Researcher: The target is a putative transcriptional regulator from an unclassified Hoeflea, possibly a single domain of it: MMKMNSAVKVFSVLAHEGRVQLLQTLVQAGDKGSSVSALADAIGQNLKTVSAQLLLMADAELVIARREGKQMIYCAQYETLGALFSFIMHDCCGGNEDLRRTVQRVCKC

The starting binder is an antibody Fv: VH: QVQLVQSGAEVKKPGASVKVSCKASGYPTNLRLIHWVRQAPGQGLEWMGEIDSTTGKTNYNEKFKSRVTMTRDTSTSTVYMELSSLRSEDTAVYYCARGPVDYILNLWGQGTTVTVSS VL: DIQMTQSPSSLSASVGDRVTITCRASQGIDDLLAWYQQKPGKAPKLLIYSADLLRTGVPSRFSGSGSGTDFTFTISSLQPEDIATYYCQQTYDGLLTFGQGTKLEIK

Predicted complex (target, then binder):
């Protein structure tokens, strides 16, 4: 169960256009993940900028990285996103029924 | 926030073995690489090896390869480090550590003191 | 194997001083270097990764720089709570190698 301070950390990291773009790209890449160079190319940013953003996201557990040969391969951590949504719908807001119905309607989940 | 909680202090005789546990408590549950690092009294940090907590694959520092075994139990989110044929110079604090990026250790256990004395 | 050499092995400084610790790799490691702080009786704490990136929550008086083989860790204005041993650590070759440590004391 995600605690308030963890949720605030994840929100603060996602409050940045470039980091949202990186997350979107990694979700689309799936379990294969992506290298820093491929991510930099995909969002049109230099390697140092993308590396710094990925490490900030990693510290919030939004991404995880493994070494494959000489490359670091980044993947999104869906468990973190799931925990954040659960926090919003239940832990933060008392399981508010109007909020939950609204999310279900717009997400078609 | 995930925490790494280690087993308690151990006192062992030379030639014995010790098995230290490191349990992941909290969220997230998929931690992947868990590293073991030891520190003898008054000395620096020494990396012993790593285990992928998901697959069980290990990578040992050559210094310890003949005496160290790392294992995991996915049902309890626990990894183990066993050091055999203990000597007095194995007296140290043993840490488990992890990071979401391999080899950058942003999360550490509290340490387990192992004392090897006759 | 890549060897990491820290200097100095110990130093003593006054509150408010600028403190500099260096770390040298035996071969190029790009920017794959981290700095840790360890207070007596405690586990190490990550301060800096990728040579110059502060971990969230680390005070801005801490900084890192360097690439290749020569790296520097700086405390711009030493505080009493900064008494600790500091370690560099490389990750370039898939092994973890720590420097020998630098023990920092307050005069």
């Amino acid at each position: 169960m995600m605690k308030m301070n963890s949720a605030v950390k994840v929100f603060s990291v996602l409050a940045h256009e470039g980091r949202v773009q990186l997350l979107q790209t990694l979700v689309q890449a799936g379990d294969k993940g992506s290298s820093v160079s491929a991510l930099a190319d995909a969002i049109g940013q230099n390697l140092k900028t993308v590396s710094a953003q990925l490490l900030l996201m990693a510290d919030a557990e939004l991404v995880i990285a493994r070494r494959e040969g000489k490359q670091m391969i980044y993947c999104a951590q869906y468990e973190t996103l799931g925990a954040l949504f659960s926090f919003i719908m239940h832990d933060c807001c008392g399981g508010n029924e109007d909020l939950r119905r609204t999310v279900q309607r717009v997400c078609k989940c | 926030q995930v925490q790494l909680v280690q087993s308690g202090a151990e006192v062992k005789k030379p030639g014995a073995s010790v098995k230290v546990s490191c349990k992941a408590s909290g969220y997230p549950t998929n931690l992947r690489l868990i590293h073991w690092v030891r520190q003898a009294p008054g000395q620096g940090l020494e990396w012993m090896g790593e285990i992928d907590s998901t697959t069980g694959k290990t990578n040992y520092n050559e210094k310890f390869k003949s005496r160290v075994t790392m294992t995991r139990d996915t049902s309890t989110s626990t990894v183990y480090m066993e050091l055999s044929s203990l000597r007095s110079e194995d007296t140290a604090v043993y840490y488990c550590a992890r990071g979401p990026v391999d080899y950058i250790l942003n999360l550490w256990g509290q340490g387990t003191t192992v004392t090897v004395s006759s | 194997d890549i060897q990491m050499t820290q200097s100095p092995s110990s130093l003593s400084a006054s509150v408010g001083d600028r403190v500099t610790i260096t770390c040298r790799a035996s071969q190029g490691i790009d920017d794959l270097l981290a700095w840790y702080q360890q207070k007596p009786g405690k586990a190490p704490k990550l301060l800096i990764y990728s040579a110059d990136l502060l971990r969230t929550g680390v005070p801005s008086r801490f900084s890192g720089s360097g690439s290749g083989t020569d790296f520097t860790f700086t405390i711009s204005s030493l505080q009493p709570e900064d008494i600790a041993t500091y370690y560099c650590q490389q990750t370039y070759d898939g092994l973890l190698t720590f420097g020998q440590g630098t023990k920092l004391e307050i005069k």

Where does it sit?

Modeller: Across a helical surface bearing the target's Lys48, Leu55 and Asp59, over strands containing Arg67 and Tyr74, and out to Glu61 and Glu79. Antibody residues take H: or L: for the heavy or light chain, target residues go unprefixed, and numbering runs sequentially along each chain. All structures and outcomes here are computed, not measured. Each variant is compared with the reference, the best design so far.

Researcher: Does H:P100K, in CDR-H3, make the association less stable?

Modeller: Yes, it is predicted to be far less stable. H:Pro100 rests against Ala58 and forms a backbone hydrogen bond with Ala65. With lysine, no reliable placement emerges, perhaps because a long, charged side chain cannot fit so close to the target.

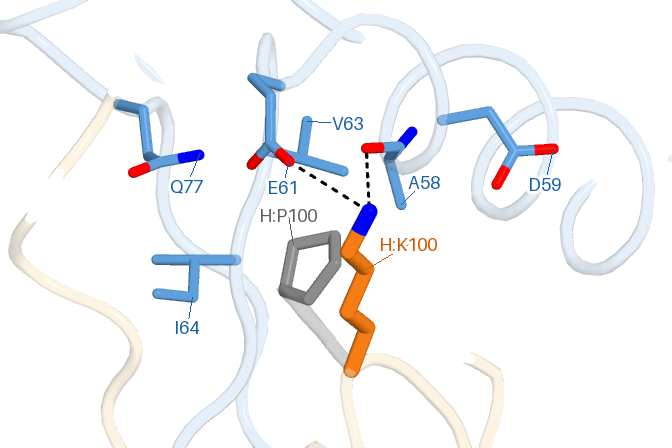
H:P100K near Ala58, Asp59 and Glu61, with the old side chain gray, the new one orange and target residues blue. Throughout, dashed lines are the polar contacts of just the one model drawn; the text goes by what most predictions agree on, which may be fewer bonds.

Researcher: With H:N30Y, in CDR-H1, would you call the binder stronger or weaker?

Modeller: Much weaker, by prediction. H:Asn30 only grazes Ile64, Gln77 and Glu79, yet tyrosine leaves the binding arrangement uncertain. Such light contacts explain little.

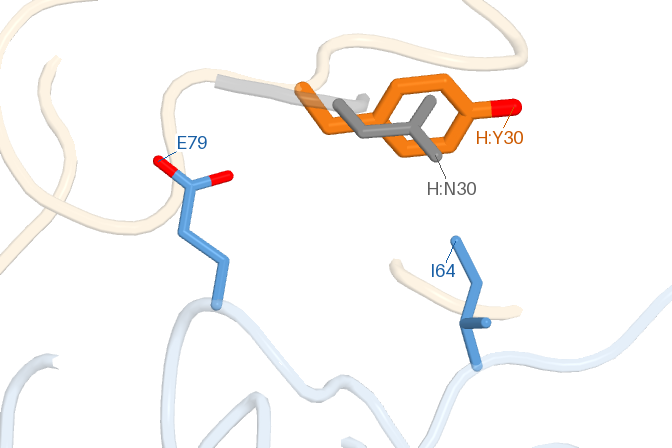
H:N30Y beside Ile64 and Glu79.

Researcher: Do H:P100A and H:D102E together, both in CDR-H3, improve complementarity?

Modeller: Yes, predicted binding improves, and this variant becomes the reference. Alanine gives up proline's close contacts and merely brushes the target. H:Asp102 hardly reached Arg67 and Met72, whereas the longer glutamate hydrogen-bonds to Ser51 and, through its backbone, to Tyr74. H:Glu50 also meets Arg67, and H:Arg98 bonds to the backbone of Ala58. The loop may be seated better, but neither swap can take the credit alone.

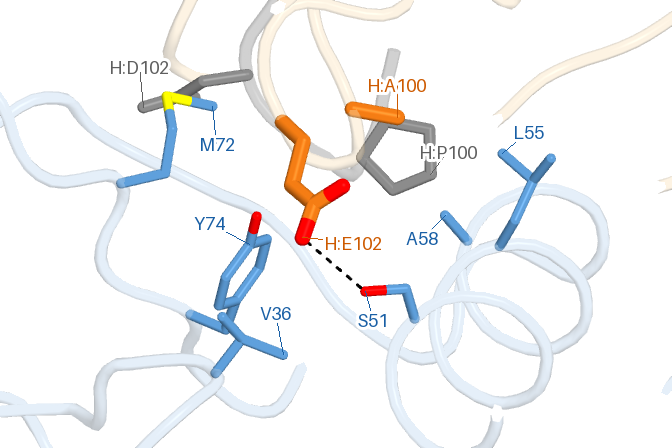
H:P100A and H:D102E near Ser51, Ala58 and Tyr74, with the old binder laid onto the new pose.

Researcher: How would a binder carrying H:R98E, at the base of CDR-H3, fare?

Modeller: Likely far worse than the reference. H:Arg98 has that bond to Ala58 and a salt bridge with Glu61. Glutamate holds no lasting contact, and CDR-H1 loses some of its grip on Gln77 and Glu79. The target's acidic Glu61 probably needs a positive partner.

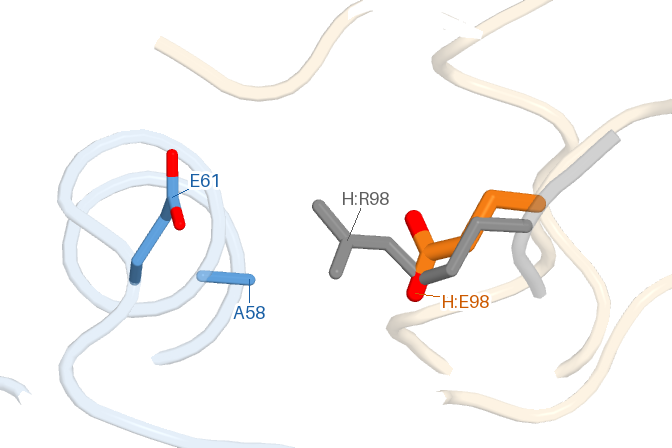
H:R98E with Ala58 and Glu61.

Researcher: Evaluate the effect of L:R55L, at the end of CDR-L2, on affinity.

Modeller: Predicted affinity decreases. A salt bridge with Asp59 is exchanged for nonpolar contact with Leu55, and CDR-H1 slips from Gln77. The hydrophobic contact apparently cannot replace the charge pair.

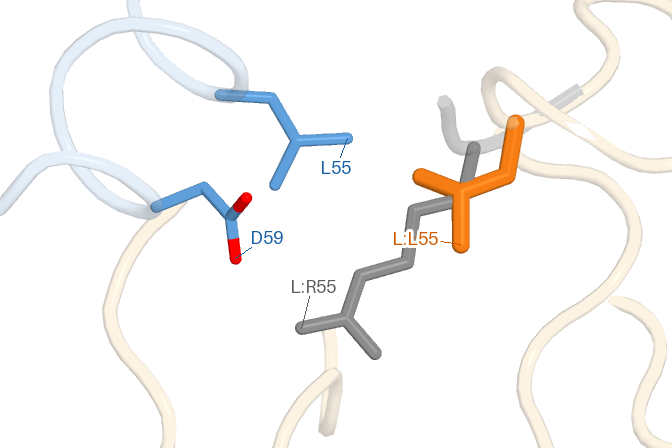
L:R55L with Leu55 and Asp59.

Researcher: Does H:N106W, in CDR-H3, make the association less stable?

Modeller: Yes, the modelled association is less stable. H:Asn106 hydrogen-bonds to Asp59, whereas tryptophan just lies against Asp59 and Leu55. CDR-H3 gains contact with Ala65, but CDR-H1 loses hydrogen bonds and L:Arg55 ends up near the like-charged Lys9. The large ring may nudge the whole antibody out of position.

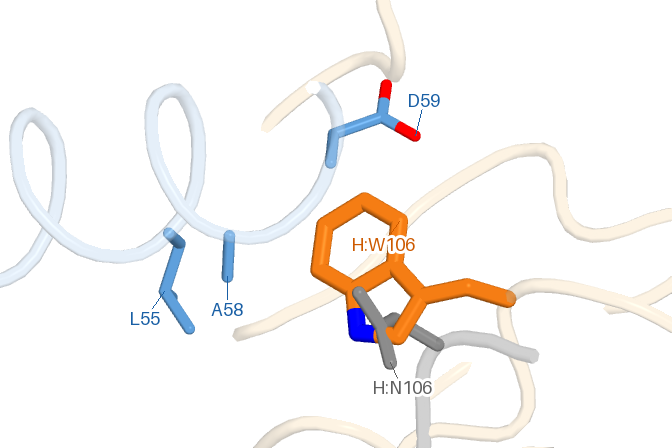
H:N106W with Leu55, Ala58 and Asp59.

Researcher: Is a binder with H:R32F, in CDR-H1, stronger or weaker?

Modeller: Weaker, in the prediction. H:Arg32 lies along Ile64 and Arg66, despite sharing the latter's charge. Phenylalanine removes that repulsion and touches Ile64 and Gln77, but the contacts of H:Asn30 with Gln77, H:Glu50 with Arg67 and H:Arg98 with Ala58 disappear. Those losses seem to outweigh the relief.

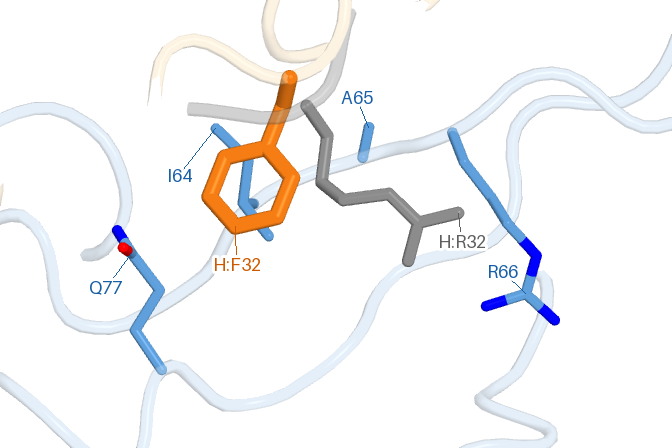
H:R32F with Ile64, Arg66 and Gln77.

Researcher: Does L:D93N, in CDR-L3, improve complementarity?

Modeller: No, predicted binding is essentially unchanged. Neither residue keeps in touch with the target, so the charge presumably matters little. The reference stays.

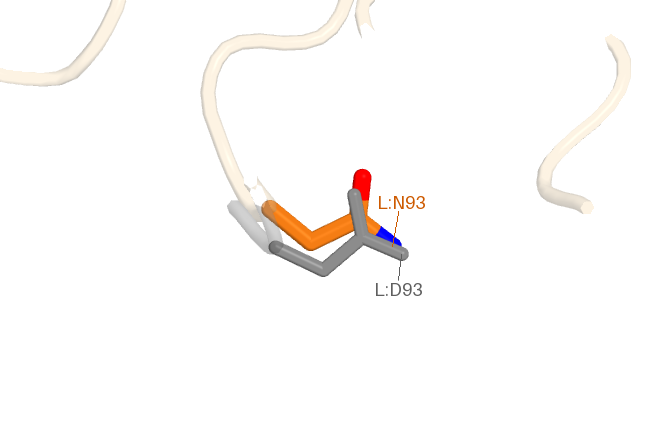
L:D93N, with no target residue close enough to draw.

Researcher: How would H:R98F fare?

Modeller: Likely far worse than the reference. Phenylalanine can supply neither arginine's salt bridge to Glu61 nor its hydrogen bond to Ala58, and the complex has no dependable predicted geometry. Taken with glutamate, this suggests that the loss of arginine is itself costly.

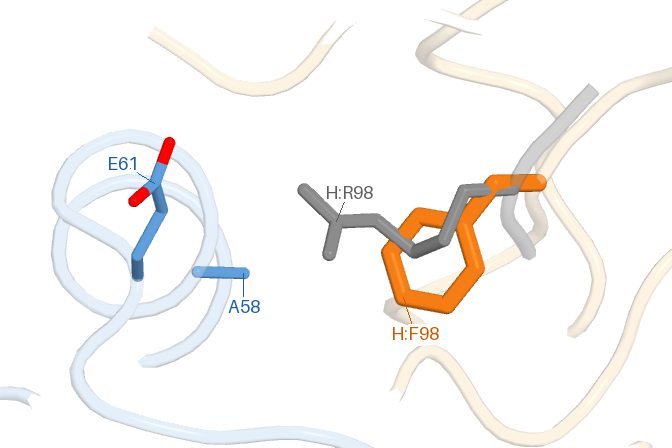
H:R98F with Ala58 and Glu61.

Researcher: Evaluate H:N30Y again, now on the reference carrying H:P100A and H:D102E.

Modeller: Computed affinity decreases, though less steeply than before. Asparagine and tyrosine both make a backbone hydrogen bond to Gln77, so the contacts do not account for the drop.

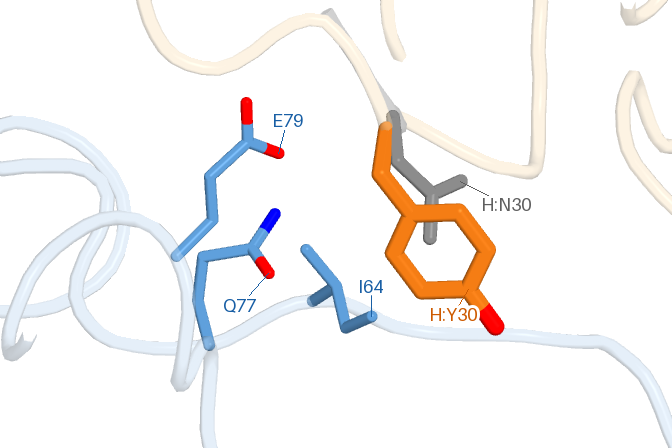
H:N30Y with Ile64, Gln77 and Glu79.

Researcher: Does L:Y49F, in the framework next to CDR-L2, make the association less stable?

Modeller: No, it is predicted to become more stable, and this is the new reference. Both rings sit against Ala52 and Leu55. The contacts are unchanged, but a plausible reading is that this nonpolar patch has no use for tyrosine's hydroxyl.

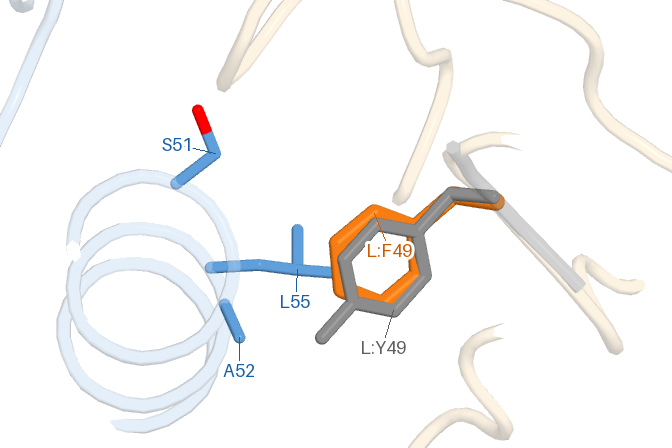
L:Y49F with Ser51, Ala52 and Leu55.

Researcher: Would you call a binder with H:Y103F, in CDR-H3, stronger or weaker?

Modeller: Stronger, as modelled, so the swap is kept. H:Tyr103 touches Arg67 and Met72 and hydrogen-bonds to Arg67 and the backbone of Lys70. Phenylalanine gives up those bonds but nestles among Arg67, Lys70, Gln71 and Met72, while H:Ile104 reaches Leu55 and L:Phe49 reaches Ser51. Broader packing appears to be worth more here than the hydroxyl's bonds.

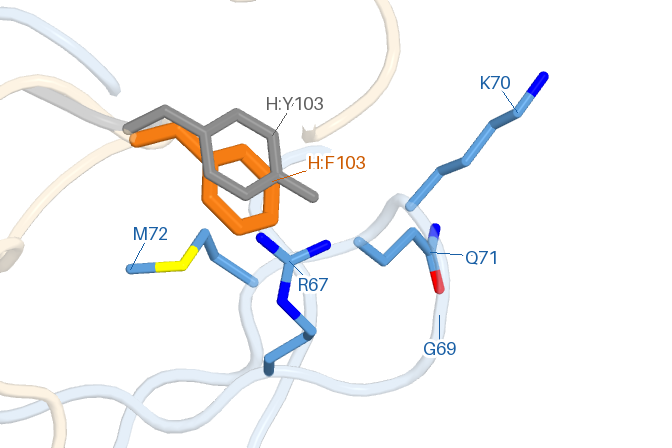
H:Y103F with Arg67, Lys70, Gln71 and Met72.

Researcher: Does L:F49L improve complementarity?

Modeller: No, predicted binding is about the same. Leucine keeps phenylalanine's contacts with Ser51 and Leu55, losing Ala52. The position seems to need nonpolar bulk more than an aromatic ring. The reference keeps phenylalanine.

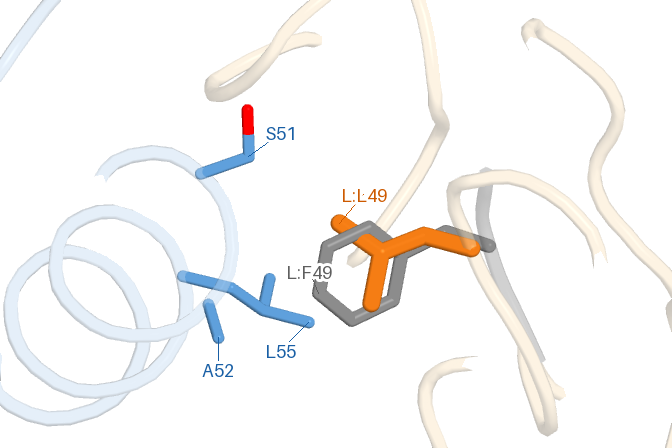
L:F49L with Ser51, Ala52 and Leu55.

Researcher: How would a binder carrying H:L31K, in CDR-H1, fare?

Modeller: Likely far worse than the reference. Leucine only skims Glu61, and lysine only skims Ile64. H:Arg32 gains a salt bridge with Glu61, but H:Thr29 loses its hydrogen bonds to Glu79, and H:Asn30 its bond to Gln77. Leucine may be holding the loop in shape for its neighbours.

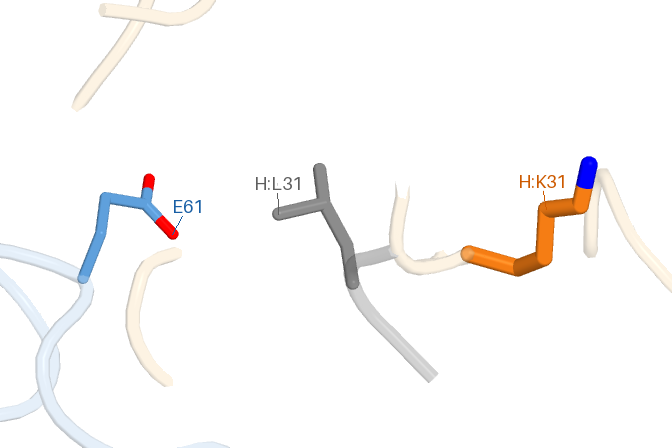
H:L31K near Glu61.

Researcher: Evaluate the effect of H:T29S, in the same loop.

Modeller: There is no discernible effect on predicted affinity. Like threonine, serine bonds to Glu79 through both backbone and hydroxyl, so the methyl group looks dispensable. The reference is unchanged.

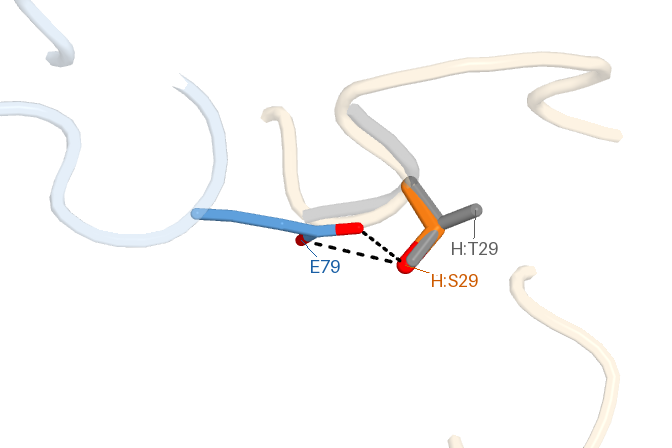
H:T29S with Glu79.

Researcher: Does L:G94P, in CDR-L3, make the association less stable?

Modeller: No, computed stability is about the same, and the reference keeps glycine. Proline lacks a backbone NH, and glycine's hydrogen bond to Arg67 gives way to packing against Arg67 and Lys70. L:Asp93 gains a salt bridge with Lys70 and H:Asn59 meets Arg67, while H:Phe103 leaves Gln71 and H:Ile104 leaves Leu55. Gains and losses appear to cancel.

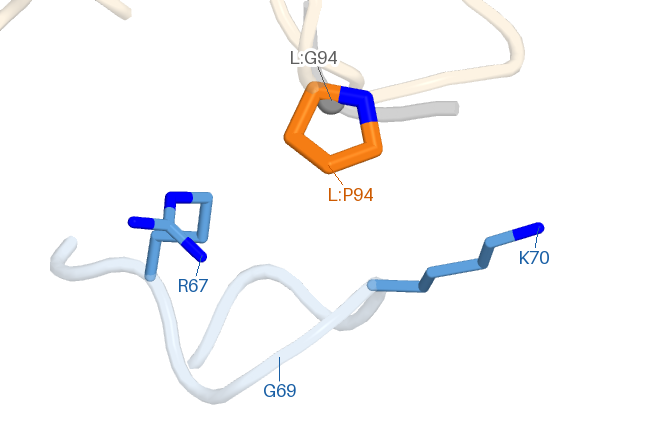
L:G94P with Arg67, Gly69 and Lys70.

Researcher: With H:L31K and L:G94P together, is the binder stronger or weaker?

Modeller: Far weaker, by prediction. Proline trades the Arg67 bond for contact with Lys70. Lysine, replacing a leucine that hardly touches the target, now forms a salt bridge with Glu79, yet H:Thr29 and H:Asn30 again lose their hydrogen bonds. The single swaps point to lysine as the cause.

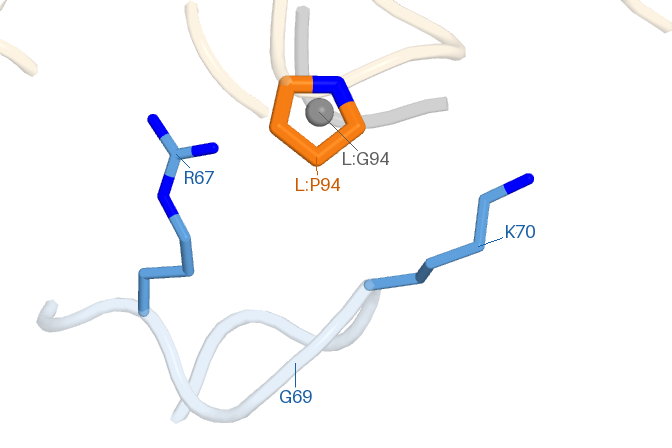
L:G94P in the double variant, with Arg67, Gly69 and Lys70.

Researcher: Which design comes out best overall?

Modeller: The one carrying H:P100A, H:D102E, H:Y103F and L:Y49F. It is predicted to bind far better than the start, with a confidently modelled interface: VH: QVQLVQSGAEVKKPGASVKVSCKASGYPTNLRLIHWVRQAPGQGLEWMGEIDSTTGKTNYNEKFKSRVTMTRDTSTSTVYMELSSLRSEDTAVYYCARGAVEFILNLWGQGTTVTVSS VL: DIQMTQSPSSLSASVGDRVTITCRASQGIDDLLAWYQQKPGKAPKLLIFSADLLRTGVPSRFSGSGSGTDFTFTISSLQPEDIATYYCQQTYDGLLTFGQGTKLEIK

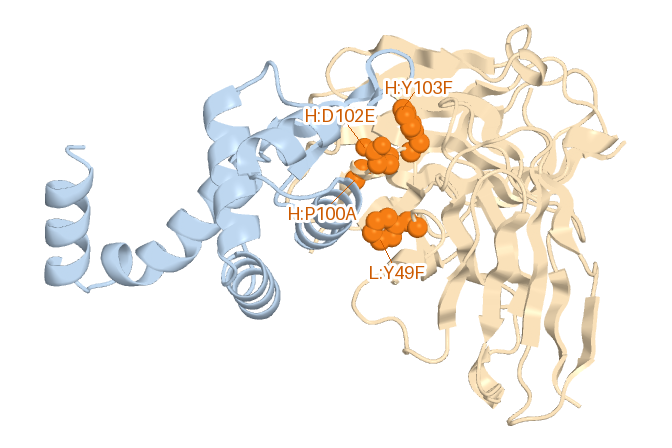
The whole final complex, target pale blue and binder pale orange, with side chains that differ from the start as orange spheres.

Researcher: So what does this target want from a binder?

Modeller: The predictions favor charged and polar partners for its acidic residues: H:Arg98 for Glu61, and L:Arg55 and H:Asn106 for Asp59. Glu79 takes a small hydroxyl side chain at H:29, threonine or serine, in a loop that keeps H:Asn30, H:Leu31 and H:Arg32. The best design also pairs L:Asp31 and L:Asp52 with Lys48, and H:Glu50 with Arg67, though no swap tests these.

For packing, they favor phenylalanine or leucine at L:49, against Leu55, and phenylalanine at H:103, between Arg67 and Met72. Alanine at H:100 and glutamate at H:102 are favored as a pair, while L:93 and L:94 tolerate the swaps tried.

They disfavor lysine at H:100 or H:31, aromatic rings at H:30, H:32 or H:106, and giving up the arginine at H:98 or L:55. A new contact, even a salt bridge, tends not to pay when it comes at the cost of CDR-H1's hydrogen bonds to Gln77 and Glu79.